The site on this anti-sigma factor from Acidimicrobiia poses a mixed chemical problem: a strand edge offers backbone hydrogen bonds, while the helix beside it presents a largely nonpolar face with charged residues at either end. All structures and binding outcomes here come from prediction, not experiment.

Target: MSEHPTAESGPPQRTVGLEIPAEFRFVSMARVAAASLAAELDPAIDDLEDLRVAVNELVGILVEAAEGGTILIRMWIEERTIHVSGRCLGEWAPTEPDQLARRILDATVDHHEIGDGAFRMLTHLSAE

Starting binder: DDDDDDDDEDEGGRRFTVVIPWDADVDNVDEYKELGGAYITVTIVISADGTDLHVRIVDNDGDDDDDDDKNFLKVLAKLFSSIFSFFLNR

In silico complex, binder last:
């Protein structure tokens, strides 16, 4: 009853987890999942395409680093911002993403971080 | 509030499994699997309090077709759209 603002300040209210094999042919499934979740906000087409590009790059980086096993992706929406994080659950080799990948991510999402067999990103999804 | 409907029974959460052949034109999934066709298994779990949806995709053995099948991705997109819409609107 008196909790109207509390739910907004707590942890993510609803979270989607996605586990995929750490193989390049499953990167498209992560891309589809992220786009399908973002589509619930009826975003601008360019924002949705930018999200698809970014998720493809980020998950691909994890697949390249992984030495088999599984990638765990977590996604959630806060108002009109979608958050996507991923990490290798199995073994992975330290790698450095090339500068082209980072420039693509700078151009497609509002924030990204990559390292230690993991990534996180977030971006605003404009209406329409 | 916290666990008001949490009886800790078989209704504590929702679980279901979908088999999706890599070949989207398959009519008989059971026969396709017996003939060695490649497919994925999608397990979907929604937590009892409705705050977590977890999807696990497992690749199953079979002839490894290319992943150029755009119809397969359309089937998957429809599945995700249905589940995410349900999950977010509860």
């Amino acid at each position: 009853m008196s909790e109207h603002p509390t739910a907004e300040s707590g942890p993510p209210q609803r979270t989607v987890g996605l586990e995929i094999p750490a193989e390049f042919r499953f990167v498209s499934m992560a891309r589809v999942a992220a786009a399908s979740l973002a589509a619930e906000l009826d975003p601008a087409i360019d924002d949705l395409e930018d999200l698809r590009v970014a998720v493809n790059e980020l998950v691909g980086i994890l697949v390249e680093a992984a030495e088999g096993g599984t990638i765990l992706i977590r996604m959630w929406i806060e108002e009109r911002t979608i958050h996507v994080s991923g990490r290798c659950l199995g073994e992975w080799a330290p790698t450095e993403p090339d500068q082209l990948a980072r420039r693509i991510l700078d151009a497609t999402v509002d924030h990204h971080e990559i390292g230690d067999g993991a990534f996180r990103m977030l971006t605003h999804l404009s209406a329409e | 509030d916290d666990d008001d409907d949490d009886d800790d029974e078989d209704e504590g959460g929702r679980r279901f499994t979908v088999v999706i052949p890599w070949d989207a034109d398959v009519d008989n999934v059971d026969e396709y699997k017996e003939l060695g066709g490649a497919y994925i298994t999608v397990t979907i779990v929604i937590s009892a309090d409705g705050t977590d949806l977890h999807v696990r995709i497992v690749d199953n053995d079979g002839d490894d077709d290319d992943d150029d099948d755009k119809n397969f991705l359309k089937v998957l997109a429809k599945l995700f759209s249905s589940i995410f819409s349900f999950f977010l609107n509860r």

The binder's third strand pairs with target T15, G17 and E19, and its second helix lies along the target helix from R25 to E40. Each candidate makes substitutions in the baseline, the best binder so far.

## Candidate 1

For the R56→F/F84→H variant, predicted affinity declines. Binder F56 still touches target E19 but cannot form arginine's salt bridge. The smaller, more polar H84 makes no steady contact where F84 rests against target V16, A33, S36 and L37. Either loss could be responsible.

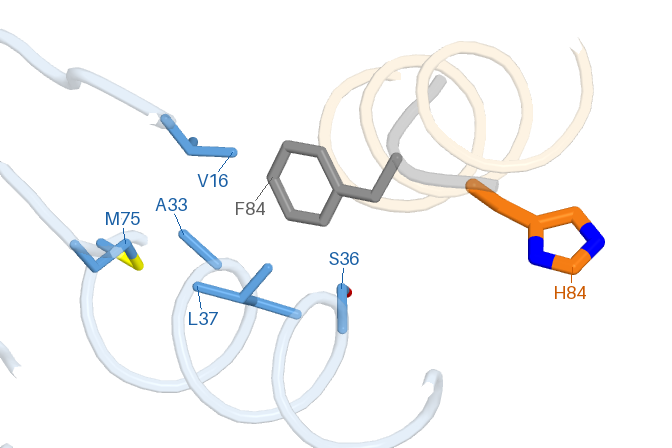
F84→H near target V16, A33, S36 and L37, with the old side chain gray, the new one orange and target residues blue. Here and below, any dashes link polar atoms that lie close in one sampled model; the text follows the consensus of the predictions, so the two can differ.

## Candidate 2

The D52→S/L73→F variant is predicted to bind about as strongly as the baseline and is not kept. Binder position 52 only grazes target T15 either way, and F73 meets target S28 as leucine does, so the ring appears to add little.

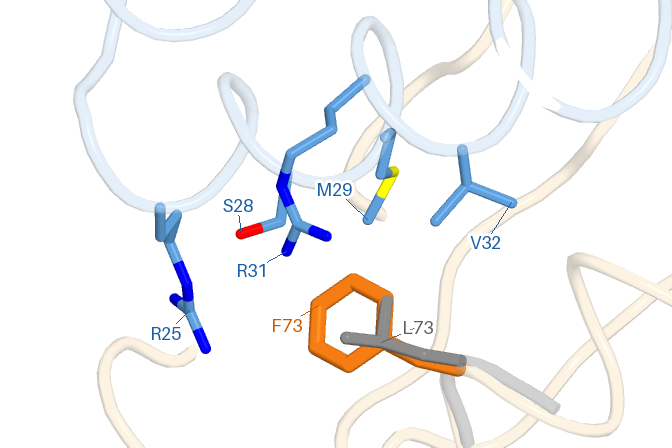
L73→F near target S28, M29, R31 and V32.

## Candidate 3

For D59→Y/S85→H, the modelled interface binds much as before. Binder Y59 lies against target R25 and F26, giving up a salt bridge to R25 but removing a negative charge near target E23. Binder H85 adds a hydrogen bond to target E40. Gains and losses may cancel, and the baseline stands.

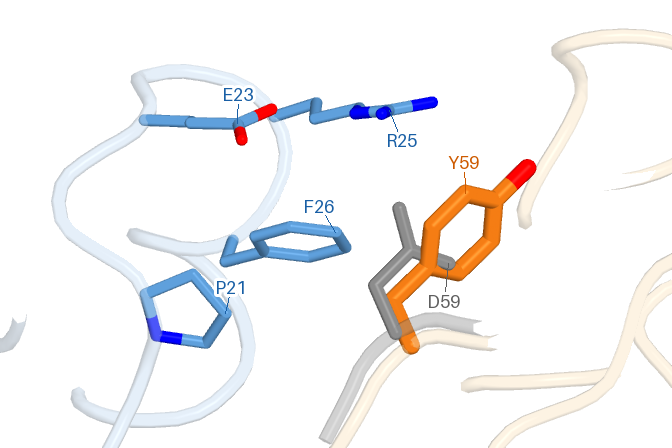
D59→Y near target E23, R25 and F26.

## Candidate 4

R56→Y/F80→N is predicted to be highly detrimental to binding. Binder position 56 again loses its salt bridge with target E19. N80 hydrogen-bonds to target S36 but no longer covers target V32 and A33, plausibly a poor trade on a nonpolar surface.

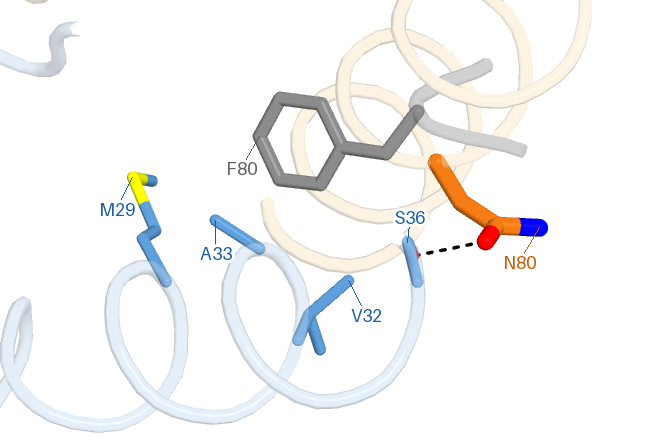
F80→N near target V32, A33 and S36.

## Candidate 5

The takeaway for L53→N/D59→M is that predicted binding deteriorates sharply. Binder N53 preserves the strand pairing but loses leucine's nonpolar contact with target V16. M59 stays against target F26, while the salt bridge to target R25 passes to binder D61. Binder W22 also loses its hold on the target helix, so the cause may be shared.

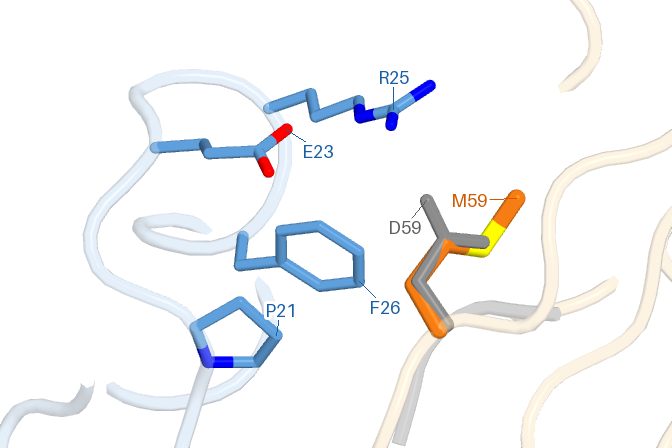
D59→M near target E23, R25 and F26.

## Candidate 6

The D1→M/V55→G variant shows poorer predicted binding. Binder position 1 has no lasting target contact in either form. G55 retains the backbone hydrogen bonds to target G17 and E19 but has no side chain to meet target L18. That gap, together with glycine's flexibility in a strand, is the likelier explanation.

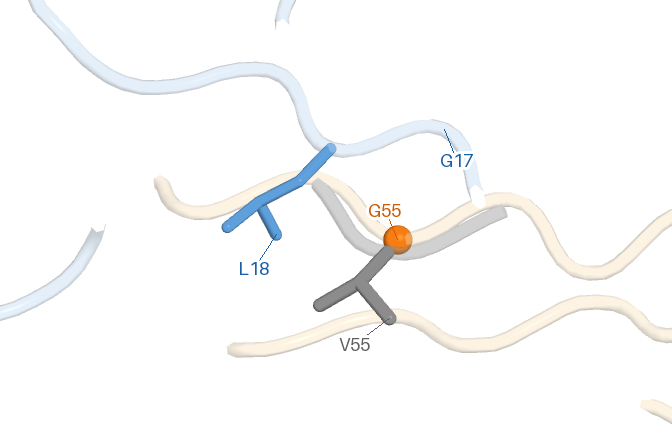
V55→G near target G17 and L18.

## Candidate 7

For the F84→W/F87→L variant, computed affinity falls steeply. Binder W84 gains a hydrogen bond to target S36 but loses target L37. L87 keeps a backbone hydrogen bond with target R14, yet lacks the ring's packing along target R14, T15 and V16. One side chain may be too bulky and the other too small.

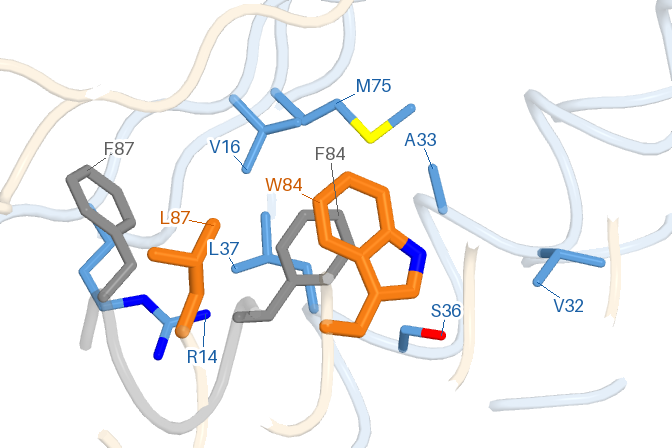
F84→W/F87→L near target R14, V16, S36 and L37.

## Candidate 8

The F72→Y/S81→N variant is expected to bind about as strongly as the baseline. Binder Y72 meets target M29 as phenylalanine does, and N81 turns a glancing contact with target S36 into a hydrogen bond. Such a bond may merely replace one to water. Neither substitution is kept.

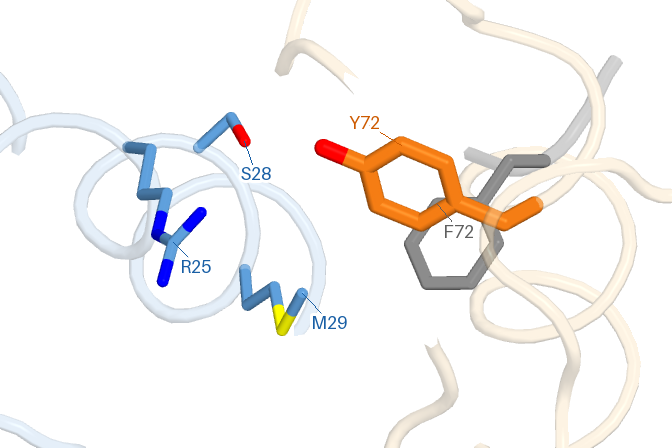
F72→Y near target R25, S28 and M29.

## Candidate 9

For R56→A/F80→A, the modelled interface binds worse. The salt bridge to target E19 disappears, and binder A80 touches target M29 and V32 but not A33. The drop is smaller than in candidate 4, perhaps because this surface tolerates alanine better than a polar amide, though binder position 56 differs too.

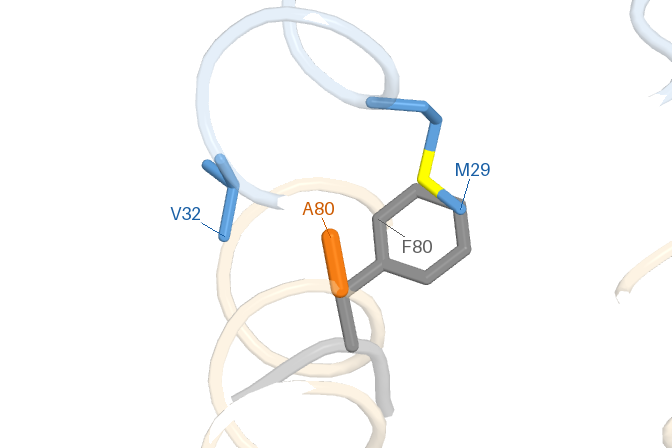
F80→A near target M29 and V32, with the old binder laid onto the new pose.

## Candidate 10

Relative to the baseline, T51→W/R90→D is predicted to harm binding severely. Binder W51 extends the backbone pairing to target Q13 and lies along target R14, T15 and V16. D90 loses the backbone hydrogen bond with target R14, and elsewhere binder I57 parts from target L18. These mixed changes do not explain so large a drop.

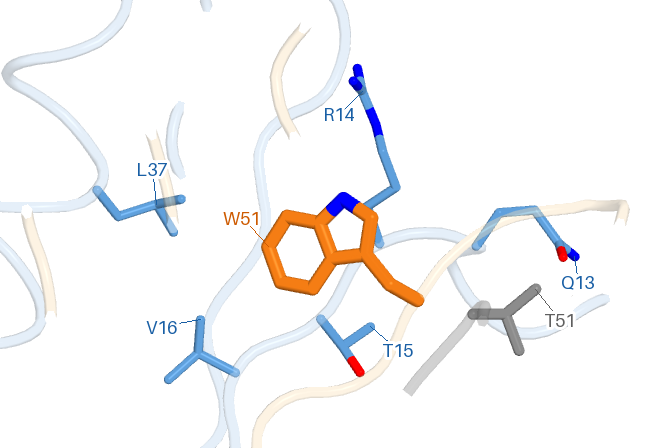
T51→W near target Q13, R14, T15 and V16.

## Candidate 11

The takeaway for I57→V/D59→T is that computed binding deteriorates. The shorter binder V57 keeps target I20 and M29 and gains P21, but loses L18 and F26. T59 forfeits the salt bridge to target R25 and only brushes F26. Thinner coverage around target F26 may be the cost.

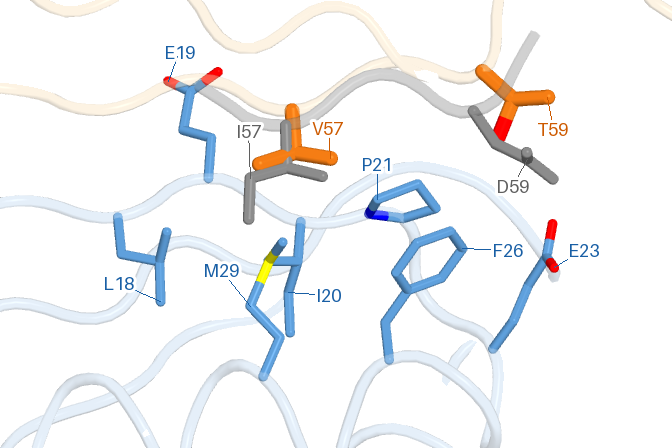
I57→V/D59→T near target L18, I20, P21, F26 and M29.

## Candidate 12

The D69→E/L76→M variant shows better predicted binding and replaces the starting design as the baseline. Binder E69 just reaches target R25 and S28, whereas aspartate has no steady contact. M76 meets target M29 as leucine does. Binder F80 gains target L18 and M29, and binder I57 gains target P21, although binder W22 and I40 lose target M29. Flexible methionine may let the helix settle more snugly, but neither substitution is tested alone.

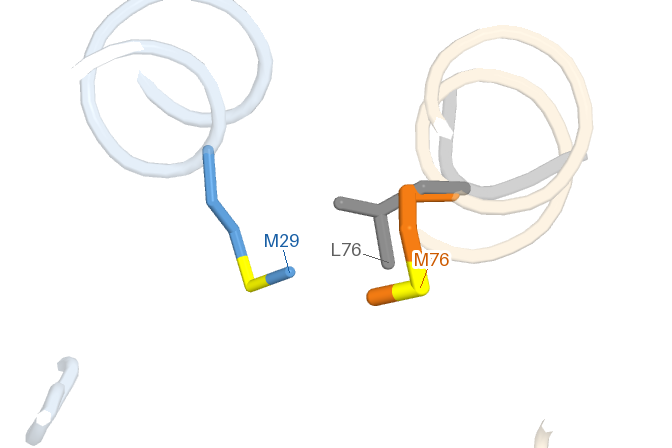
L76→M near target M29.

## Candidate 13

For the D52→A/L73→K variant, predicted affinity declines. Binder position 52 still only skims target T15. K73 touches target S28 and M29 but brings a positive charge close to target R31, suggesting repulsion. Binder F80 also loses its new contact with target M29.

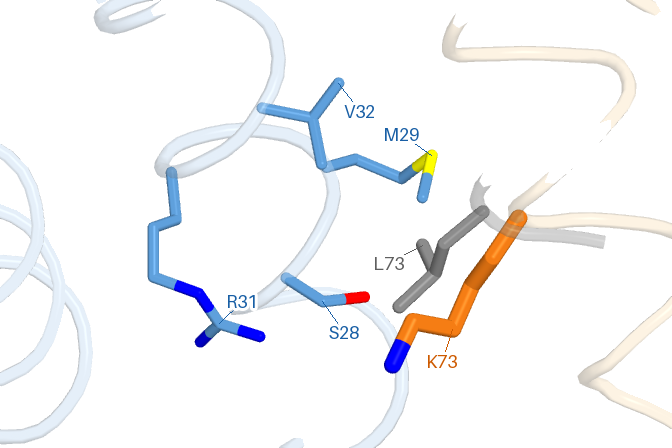
L73→K near target S28, M29 and R31.

## Candidate 14

The L73→S/F84→Y variant is expected to bind less strongly. Binder S73 scarcely reaches target S28, which leucine covers. Y84 keeps most of phenylalanine's contacts and hydrogen-bonds to the backbone of target A33, but loses target M75. The new bond apparently does not repay the lost packing.

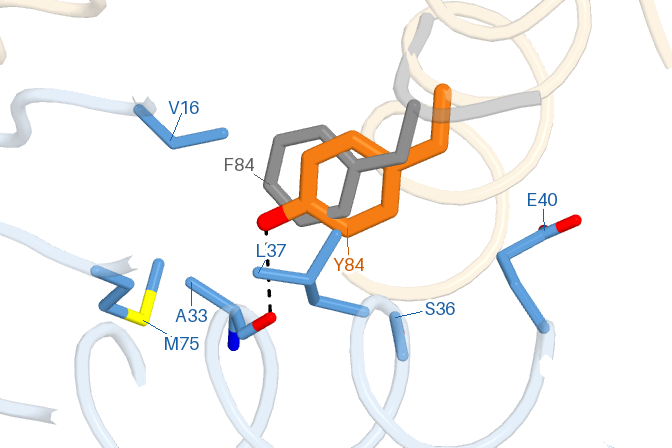
F84→Y near target V16, A33, L37 and M75.

## Candidate 15

For V55→I/D59→Y, the modelled interface binds better, and both substitutions join the baseline. Binder I55 keeps valine's backbone bonds and offers target L18 a larger nonpolar group. Binder D59, which by now has no salt bridge to target R25, gives way to a tyrosine that hydrogen-bonds to R25, still meets target F26 and removes the like charge near target E23. D59→Y also appears in the neutral candidate 3, so the gain may depend on I55 or on the changed background.

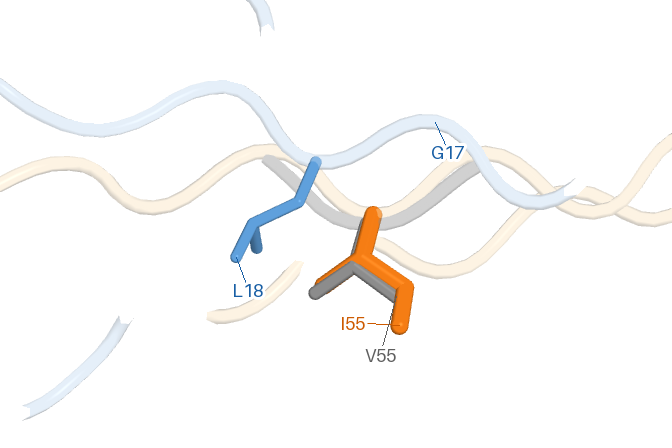
V55→I near target G17 and L18.

## Candidate 16

L53→Y/H54→Y is predicted to be detrimental to binding. Binder Y54 preserves histidine's contacts with target G17 and E19 and adds target L72. Y53 stays paired through its backbone but loses target V16, as asparagine does in candidate 5, which suggests that leucine's shape fits better there.

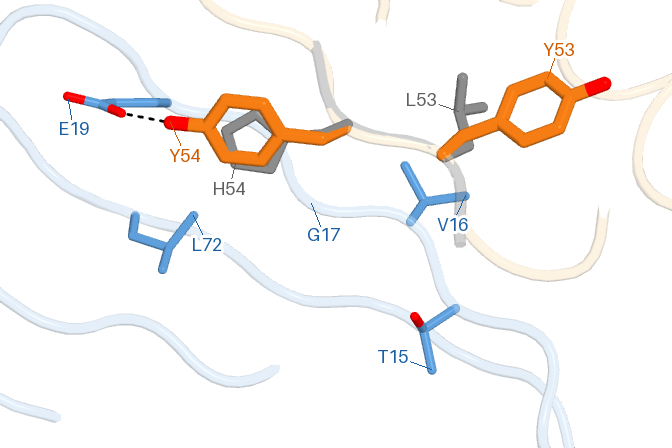
L53→Y/H54→Y near target V16, G17, E19 and L72.

## What the predictions favor

The best design overall is candidate 15, which carries V55→I/D59→Y/D69→E/L76→M. It is predicted to bind better than the start, and its interface is modelled with confidence.

Final binder: DDDDDDDDEDEGGRRFTVVIPWDADVDNVDEYKELGGAYITVTIVISADGTDLHIRIVYNDGDDDDDDEKNFLKVMAKLFSSIFSFFLNR

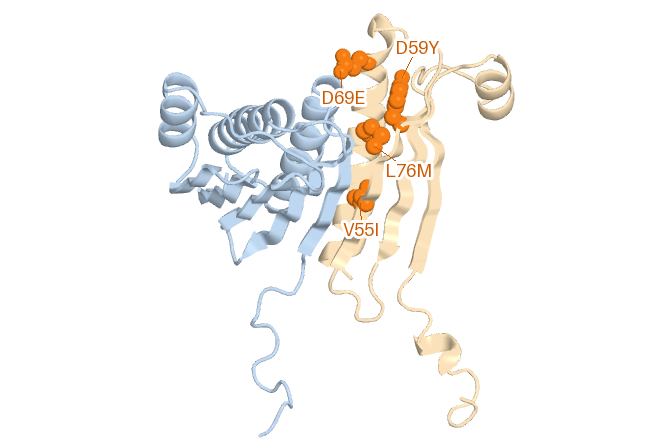
The final complex, with the target pale blue, the binder pale orange and the side chains that differ from the start as orange spheres.

Because substitutions come in pairs, preferences at single positions are inferences. Along the target's strand edge, the predictions favor backbone pairing supported by aliphatic side chains: binder L53 against target V16, I55 against target L18, and I57 against target I20, P21 and M29. Binder H54 and R56 supply polar partners for target E19, and tyrosine at binder position 59 suits target R25 and F26.

On the binder's helix, they favor phenylalanine at 80 and 84, spanning the target's strand and helix, and at 87, along target R14 to V16. Methionine at 76 and an aromatic ring at 72 suit target M29, while leucine or phenylalanine serves at 73. They disfavor designs that shrink these side chains, make 53, 80 or 84 more polar, or place positive charge near target R31. An added hydrogen bond is not a good reason to give up nonpolar packing on this target.